# Mutations in a minibinder against a bacterial HEPN domain protein

A helical histidine, flanked by an arginine and a phenylalanine on neighbouring turns, marks the site considered here on a bacterial HEPN domain-containing protein. The starting design, a 63-residue minibinder, meets it mainly with its first two helices. All structures are predicted, and every verdict on binding comes from scoring those models rather than from measurement.

Target sequence: MNSEPNINSVLRKAKYKLKTAHIDFENGQYDDAVSRAYYAVYHAMTAALLFKGQVYSSHARTIGAFNRDLIKSGVFPKNFTRMIHDLFDDRQLGDYDVDMSFEREIAEKNIKNAEMILSAVEKYLFG

Starting binder: SDEEDEELFLEFLEDMLEIIVEEAKESGDYEKVYREFKRIYERNPVRNKAKLLKIIKKVLKKL

Predicted structure:
């Protein structure tokens, strides 16, 4: 079977994660929504980097390359750096801190930011 | 290599640290800098903590 990643299938995965994040949010599952929003962005970054011919095996490498080659380069707005950091950090915090529970406002912000990034990536790939 | 890939993430973290400083200067909330820098130091996947701490100290001087 073909082992090469496909931009369209990676982007579809990103969209599915974002859809799932919305469902979790509407059901009051804010920790799950935060996790899903991050993974939507992770897959969106992966798709954008693949379009540039870049594939990485770790989240840290993917985030770093996206920041260097697509944000600092001016393809995407500078404020995406903060948005991606917060999405990554909030997902990390939610996964490891048993006393941490995200409020509705944090989950809503992270989903909104994930939507903005996914939309911008989609335009970059197909616009 | 693993070392080159970690350098890439350290660059991302440095950019984020600089953004935090800029936001603090705009808002006047300087306690935010210490809270967020501590969180970044404690919770990131970087193995070379000494290098990250050096970057943190460098950026703090801009405050």
């Amino acid at each position: 079977m073909n082992s090469e990643p496909n931009i369209n299938s990676v982007l579809r995965k990103a969209k599915y994660k974002l859809k799932t994040a919305h469902i979790d949010f509407e059901n009051g599952q804010y920790d799950d929504a935060v996790s899903r929003a991050y993974y939507a962005v992770y897959h969106a970054m992966t798709a954008a980097l693949l379009f540039k011919g870049q594939v990485y095996s770790s989240h840290a490498r993917t985030i770093g390359a996206f920041n260097r080659d697509l944000i600092k380069s001016g393809v995407f707005p500078k404020n995406f750096t903060r948005m991606i950091h917060d999405l990554f950090d909030d997902r990390q915090l939610g996964d490891y801190d048993v006393d941490m529970s995200f409020e509705r406002e944090i989950a809503e912000k992270n989903i909104k930011n994930a939507e903005m990034i996914l939309s911008a990536v989609e335009k970059y790939l197909f616009g | 290599s693993d070392e080159e890939d970690e350098e890439l993430f350290l660059e991302f973290l440095e950019d984020m640290l600089e953004i935090i400083v800029e936001e603090a200067k705009e808002s006047g909330d300087y306690e935010k800098v210490y809270r967020e820098f501590k969180r970044i130091y404690e919770r990131n996947p970087v193995r070379n903590k000494a290098k990250l701490l050096k970057i943190i100290k460098k950026v703090l001087k801009k405050l």

Each candidate is built from and compared with the reference, the best design so far. Residues belong to the binder unless assigned to the target.

## Candidate 1

Glu11Asp + Ile19Ser is predicted to be strongly deleterious. In helix 1, the shorter Asp11 loses the salt bridge to target Lys72, while Ser19 gives up nonpolar contact with target Thr81 and only grazes target Arg82. Either loss may be responsible.

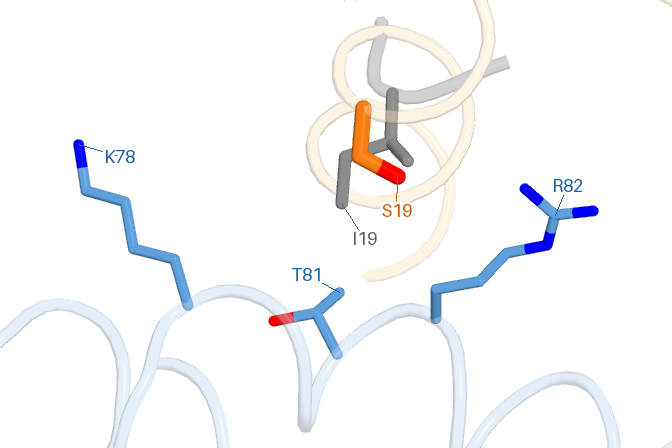
Ile19Ser near target Lys78, Thr81 and Arg82, with the old side chain gray, the new one orange and target residues blue. Each close-up shows one of several predicted models, with close polar atoms joined by dashes; only those that persist from model to model count as bonds in the text.

## Candidate 2

With Glu23Asp + Arg39Gln, predicted binding is weaker. Asp23 still pairs with target Arg82 but no longer lies against it. In helix 2, neutral Gln39 cannot replace the salt bridge to target Asp89.

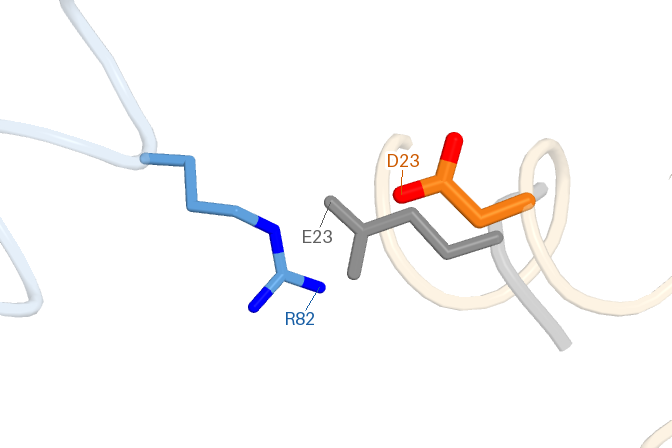
Glu23Asp beside target Arg82.

## Candidate 3

Met16Asp + Lys49Pro is far inferior by the score, and the complex cannot be modelled reliably. Met16 rests against target Arg82 and His85 in the reference, so aspartate removes a nonpolar contact surface. Lys49 has no stable target contact, but proline could disrupt helix 3.

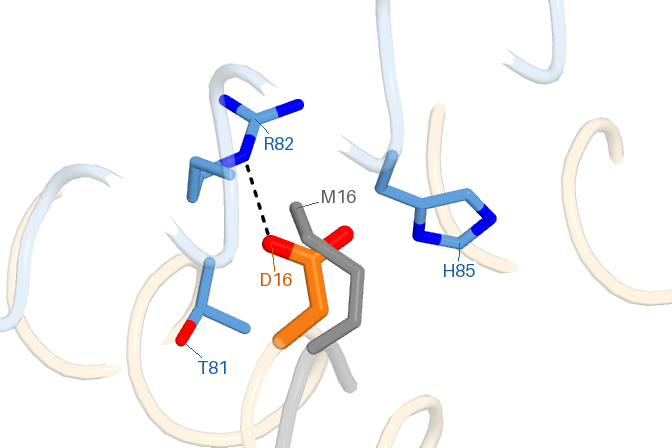
Met16Asp with target Thr81, Arg82 and His85.

## Candidate 4

Phe12Leu + Ile19Gly + Glu36Leu + Pro45Val is expected to reduce affinity sharply, leaving no dependable binding mode. The reference's Phe12 sits among target Ile63, Asn67, Thr81, Ile84 and His85, a space leucine may underfill. Ile19 against target Thr81, Glu36 paired with target Arg82 and the loop's Pro45 against target Phe88 are also replaced, so the cause is unresolved.

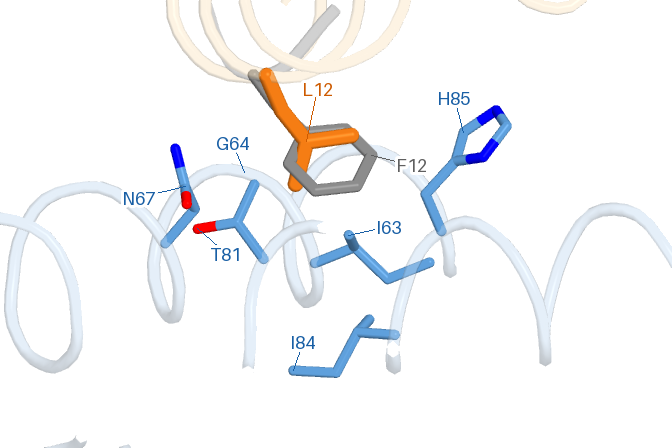
Phe12Leu among target Ile63, Gly64, Asn67, Thr81, Ile84 and His85.

## Candidate 5

Asp15Ser + Ile19Val is predicted to be beneficial and becomes the reference. Ser15 retains the hydrogen bond to target Asn67 while giving up packing and charge pairing with target Lys72. Val19, branched and nonpolar like isoleucine, stays against target Thr81. Smaller side chains appear sufficient here, although the contacts do not explain the gain.

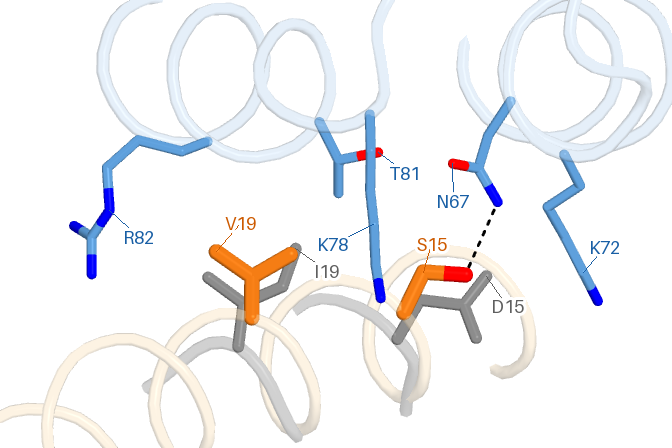
Asp15Ser and Ile19Val with target Asn67, Lys72, Lys78, Thr81 and Arg82.

## Candidate 6

After Leu8Glu + Leu13Gln + Glu22Met + Arg43Pro, the modelled interface deteriorates severely and the binder's placement is uncertain. Glutamate replaces a leucine lying against target Arg61, Gly64 and Arg68, whereas Leu13 only brushes target His85. Met22 cannot form the salt bridge to target Lys78, and Pro43 both removes the charge paired with target Asp89 and may distort helix 2.

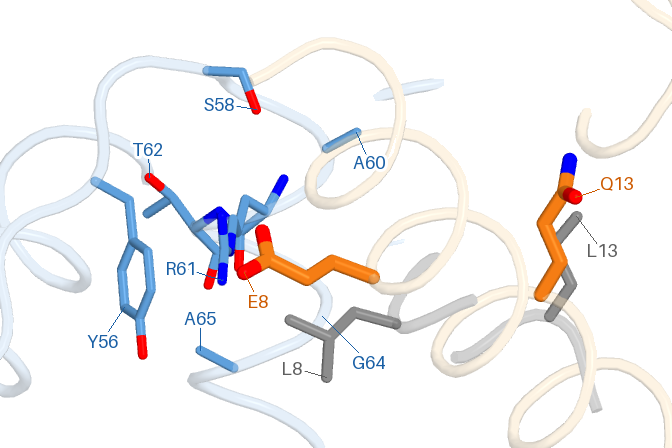
Leu8Glu and Leu13Gln, overlaid on the reference pose, near target Ser58, Ala60, Arg61, Gly64 and Ala65.

## Candidate 7

Glu23Lys + Glu36Gln gives much weaker predicted binding. Both glutamates, reaching from separate helices, form salt bridges with target Arg82 in the reference. Lys23 loses steady contact and Gln36 scarcely reaches the arginine, suggesting that it needs negative charge nearby.

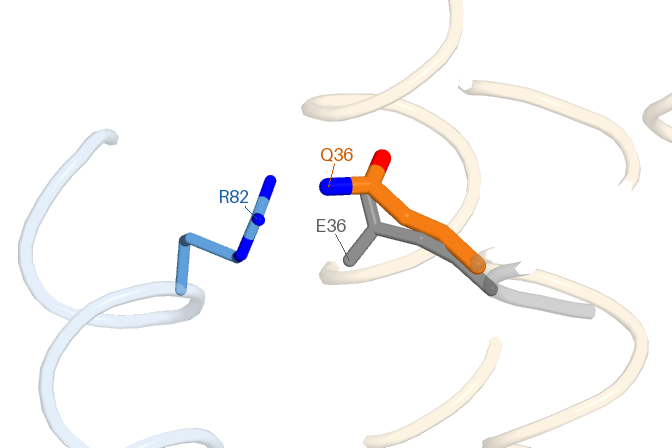
Glu36Gln beside target Arg82.

## Candidate 8

Leu8Tyr + Arg43Thr is predicted to be neutral, so the reference stands. Tyr8 keeps leucine's contacts and extends to target Tyr56 and Ala65. Thr43 loses the salt bridge and backbone hydrogen bond to target Asp89, along with packing against target Leu93. The effects may cancel, or both may be small.

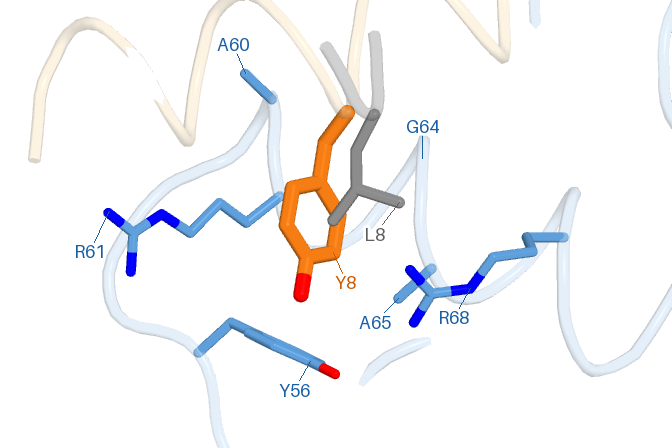
Leu8Tyr with target Tyr56, Ala60, Arg61, Gly64, Ala65 and Arg68.

## Candidate 9

Glu11Ala + Ile40Gly scores as markedly inferior, with no trustworthy model of the complex. Alanine cannot pair with target Lys72 as Glu11 does. Glycine removes the side chain that meets target His85 and may also loosen helix 2.

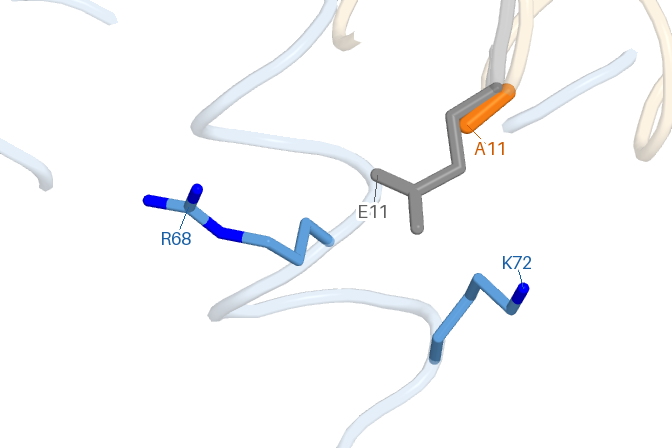
Glu11Ala near target Arg68 and Lys72.

## Candidate 10

Glu36Tyr + Arg39Gln is expected to reduce affinity greatly. Tyr36 lies against target Arg82 and hydrogen-bonds to it and to target Asp86, but the salt bridge is gone. Gln39 again fails to engage target Asp89, and Pro45 leaves target Phe88. The new hydrogen bonds apparently do not compensate.

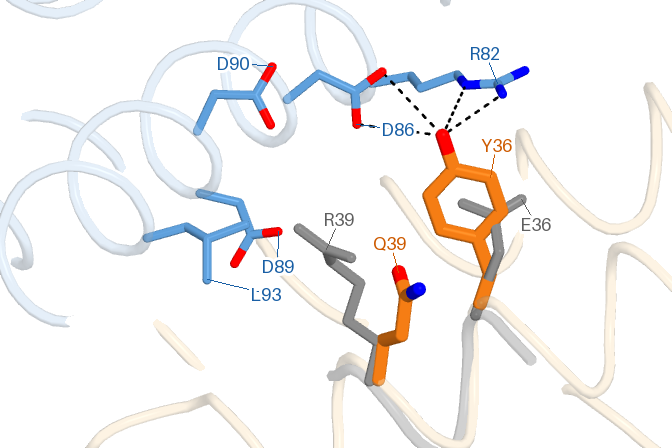
Glu36Tyr and Arg39Gln with target Arg82, Asp86, Asp89, Asp90 and Leu93.

## Candidate 11

For Phe9Tyr + Leu13Glu + Met16Leu + Arg39Lys, the modelled interface deteriorates substantially. Tyr9 keeps target Ala60 but loses target Ile63 and Phe88, perhaps because a hydroxyl suits that nonpolar patch poorly. Leu16 retains target His85 but misses target Thr81 and Arg82. Glu13 makes no lasting contact, and Lys39, although positive, loses the bridge to target Asp89.

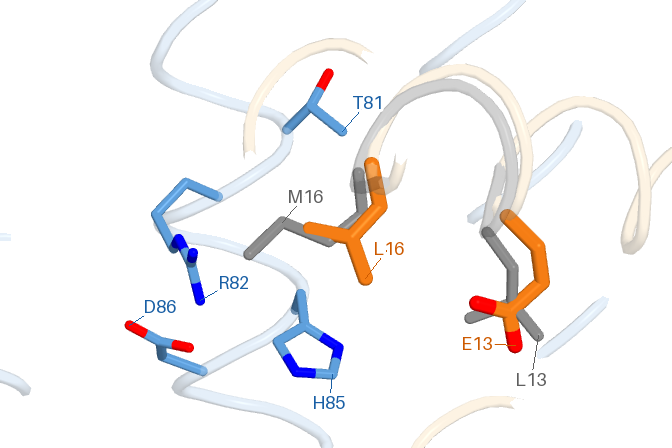
Met16Leu and Leu13Glu near target Thr81, Arg82, His85 and Asp86.

## Candidate 12

Leu8Ala + Phe9Met + Ala24Gly + Ile56Met is superior by the score, and all four mutations are carried forward. Ala8 contacts target Ala60 and Arg61 instead of Arg61, Gly64 and Arg68. Flexible Met9 keeps target Ala60 and Phe88 but releases target Ile63. Positions 24 and 56 have no steady target contact before or after. Asp5 now rests against target Ala60, and Lys32 is no longer close to the like charge of target Arg82. The helices may seat more comfortably, but no single mutation can be credited.

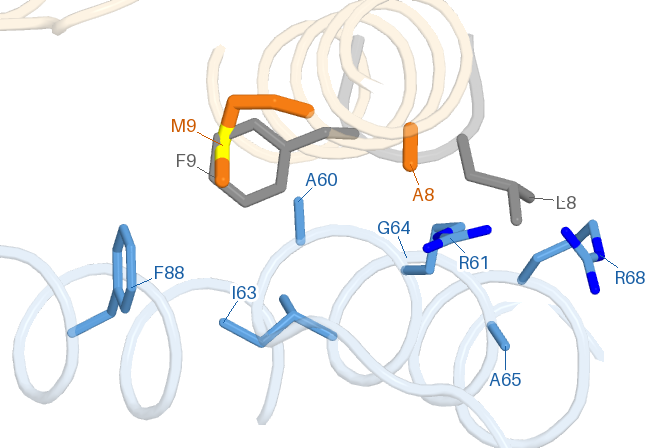
Leu8Ala and Phe9Met with target Ala60, Arg61, Ile63, Gly64, Ala65, Arg68 and Phe88.

## Candidate 13

Asp5Glu + Ser15Lys is predicted to be highly deleterious, and no reliable pose emerges. Asp5 hydrogen-bonds to target Ser58 and pairs with target Arg61, a geometry that longer glutamate may not reproduce. Lys15 replaces the small hydrogen-bond partner of target Asn67 and could repel target Lys72.

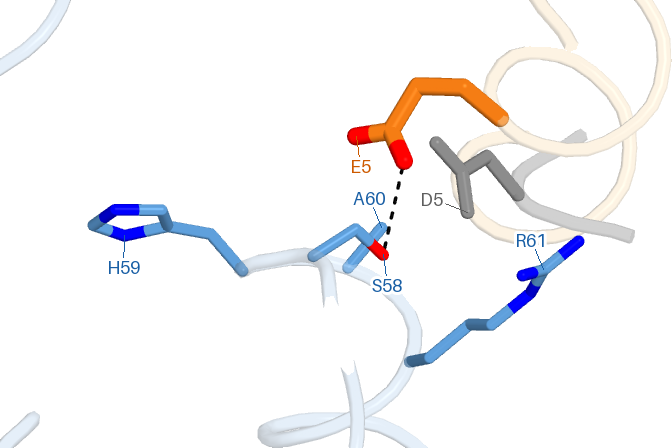
Asp5Glu near target Ser58, His59, Ala60 and Arg61.

## Candidate 14

Predicted binding is far weaker with Val19Lys + Glu22Tyr + Glu23Arg + Arg43Lys, whose orientation on the target is unresolved. The acidic partners of target Lys78 and Arg82 are removed, and positive charge arrives at position 23 and beside target Thr81, making repulsion plausible. Lys43 preserves the charge that faces target Asp89, though with a different shape.

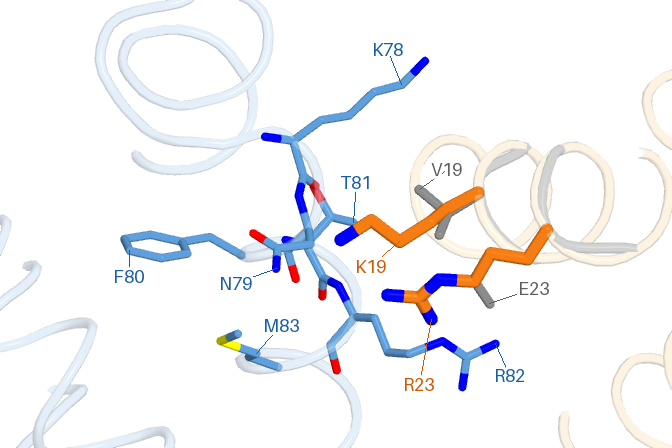
Val19Lys and Glu23Arg, overlaid on the reference pose, near target Lys78, Thr81 and Arg82.

## Candidate 15

Met9Phe + Met16Ala is considerably inferior by the score. Phe9 contacts target Ala60 and Phe88 just as methionine does, whereas Ala16 keeps target His85 but loses target Thr81 and Arg82. Because earlier references carry Phe9, shortening Met16 is the likelier cause, although it is not tested alone.

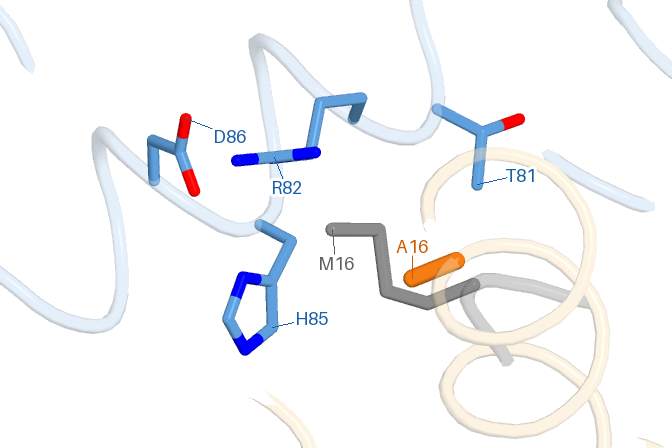
Met16Ala with target Thr81, Arg82, His85 and Asp86.

## Candidate 16

Ser1Tyr + Asp5Phe + Glu23Arg + Glu36Asp is expected to reduce affinity drastically, and the predicted arrangement is unreliable. Terminal Ser1 only skims target Arg61, but Phe5 cannot supply aspartate's polar bonds to target Ser58 and Arg61. Around target Arg82, one acidic partner is reversed in charge and the other shortened.

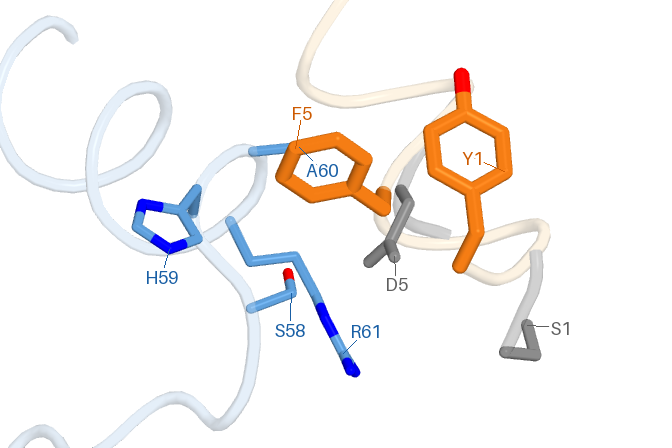
Asp5Phe and Ser1Tyr, overlaid on the reference pose, near target Ser58, His59, Ala60 and Arg61.

## Candidate 17

The modelled interface deteriorates sharply with Ser15Arg + Glu22Ala. Arg15 abandons the hydrogen bond to target Asn67 and lies against the like-charged target Lys72. Ala22 loses the salt bridge to target Lys78. Both changes plausibly worsen the electrostatic match.

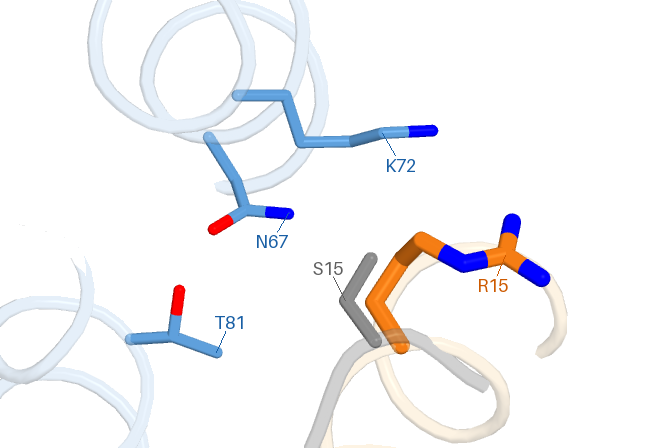
Ser15Arg with target Asn67, Lys72 and Thr81.

## Candidate 18

Glu4Gly + Leu13Arg is predicted to be deleterious. Gly4 forfeits a salt bridge to target Arg61. Arg13 turns a marginal contact with target His85 into packing and a hydrogen bond, and pairs with target Asp89. However, Arg39 and Arg43 lose their bridges to that aspartate, so the new arginine may simply displace them.

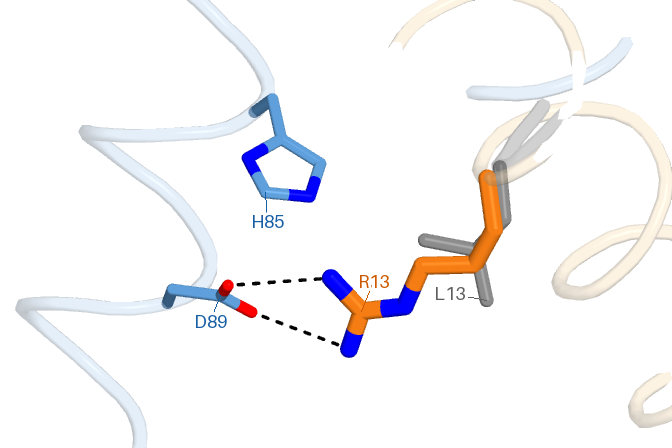
Leu13Arg with target His85 and Asp89.

## The best design and what the target wants

Candidate 12 is the best overall, with a confidently modelled interface and a score far superior to the starting design's. It carries Leu8Ala + Phe9Met + Asp15Ser + Ile19Val + Ala24Gly + Ile56Met.

Final binder: SDEEDEEAMLEFLESMLEVIVEEGKESGDYEKVYREFKRIYERNPVRNKAKLLKIMKKVLKKL

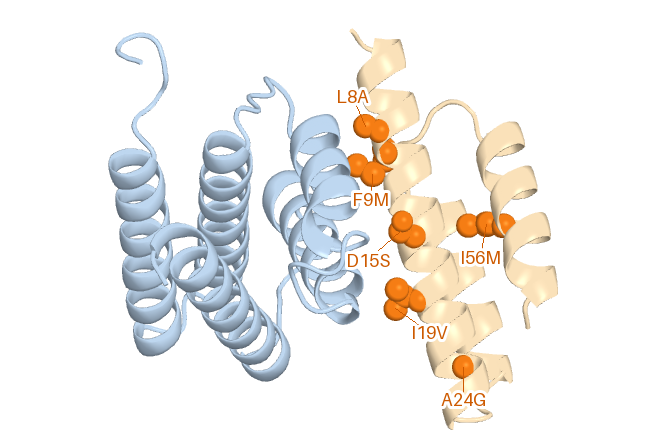
The final complex, with the target pale blue, the binder pale orange and side chains that differ from the start as orange spheres.

Since every candidate combines mutations, preferences at single positions are inferences. The predictions favor a nonpolar centre: Phe12 against target Ile63, Asn67, Ile84 and His85, Met16 spanning target Thr81, Arg82 and His85, and Ile40 also meeting that histidine. Methionine or phenylalanine at position 9 covers target Ala60 and Phe88, and valine or isoleucine at 19 covers target Thr81. Position 8 accommodates alanine, leucine or tyrosine, while 15 suits a small hydrogen-bonding partner for target Asn67.

Around this centre, the models favor complementary charges: Glu4 and Asp5 for target Arg61, Glu22 for target Lys78, Glu23 and Glu36 for target Arg82, and Arg39 for target Asp89. Glu11 is also worth retaining, whereas Arg43 appears more replaceable. The predictions argue against positive charge at 15, 19 or 23, shortening Phe12 or Met16, proline within helices, and trading established salt bridges for new contacts.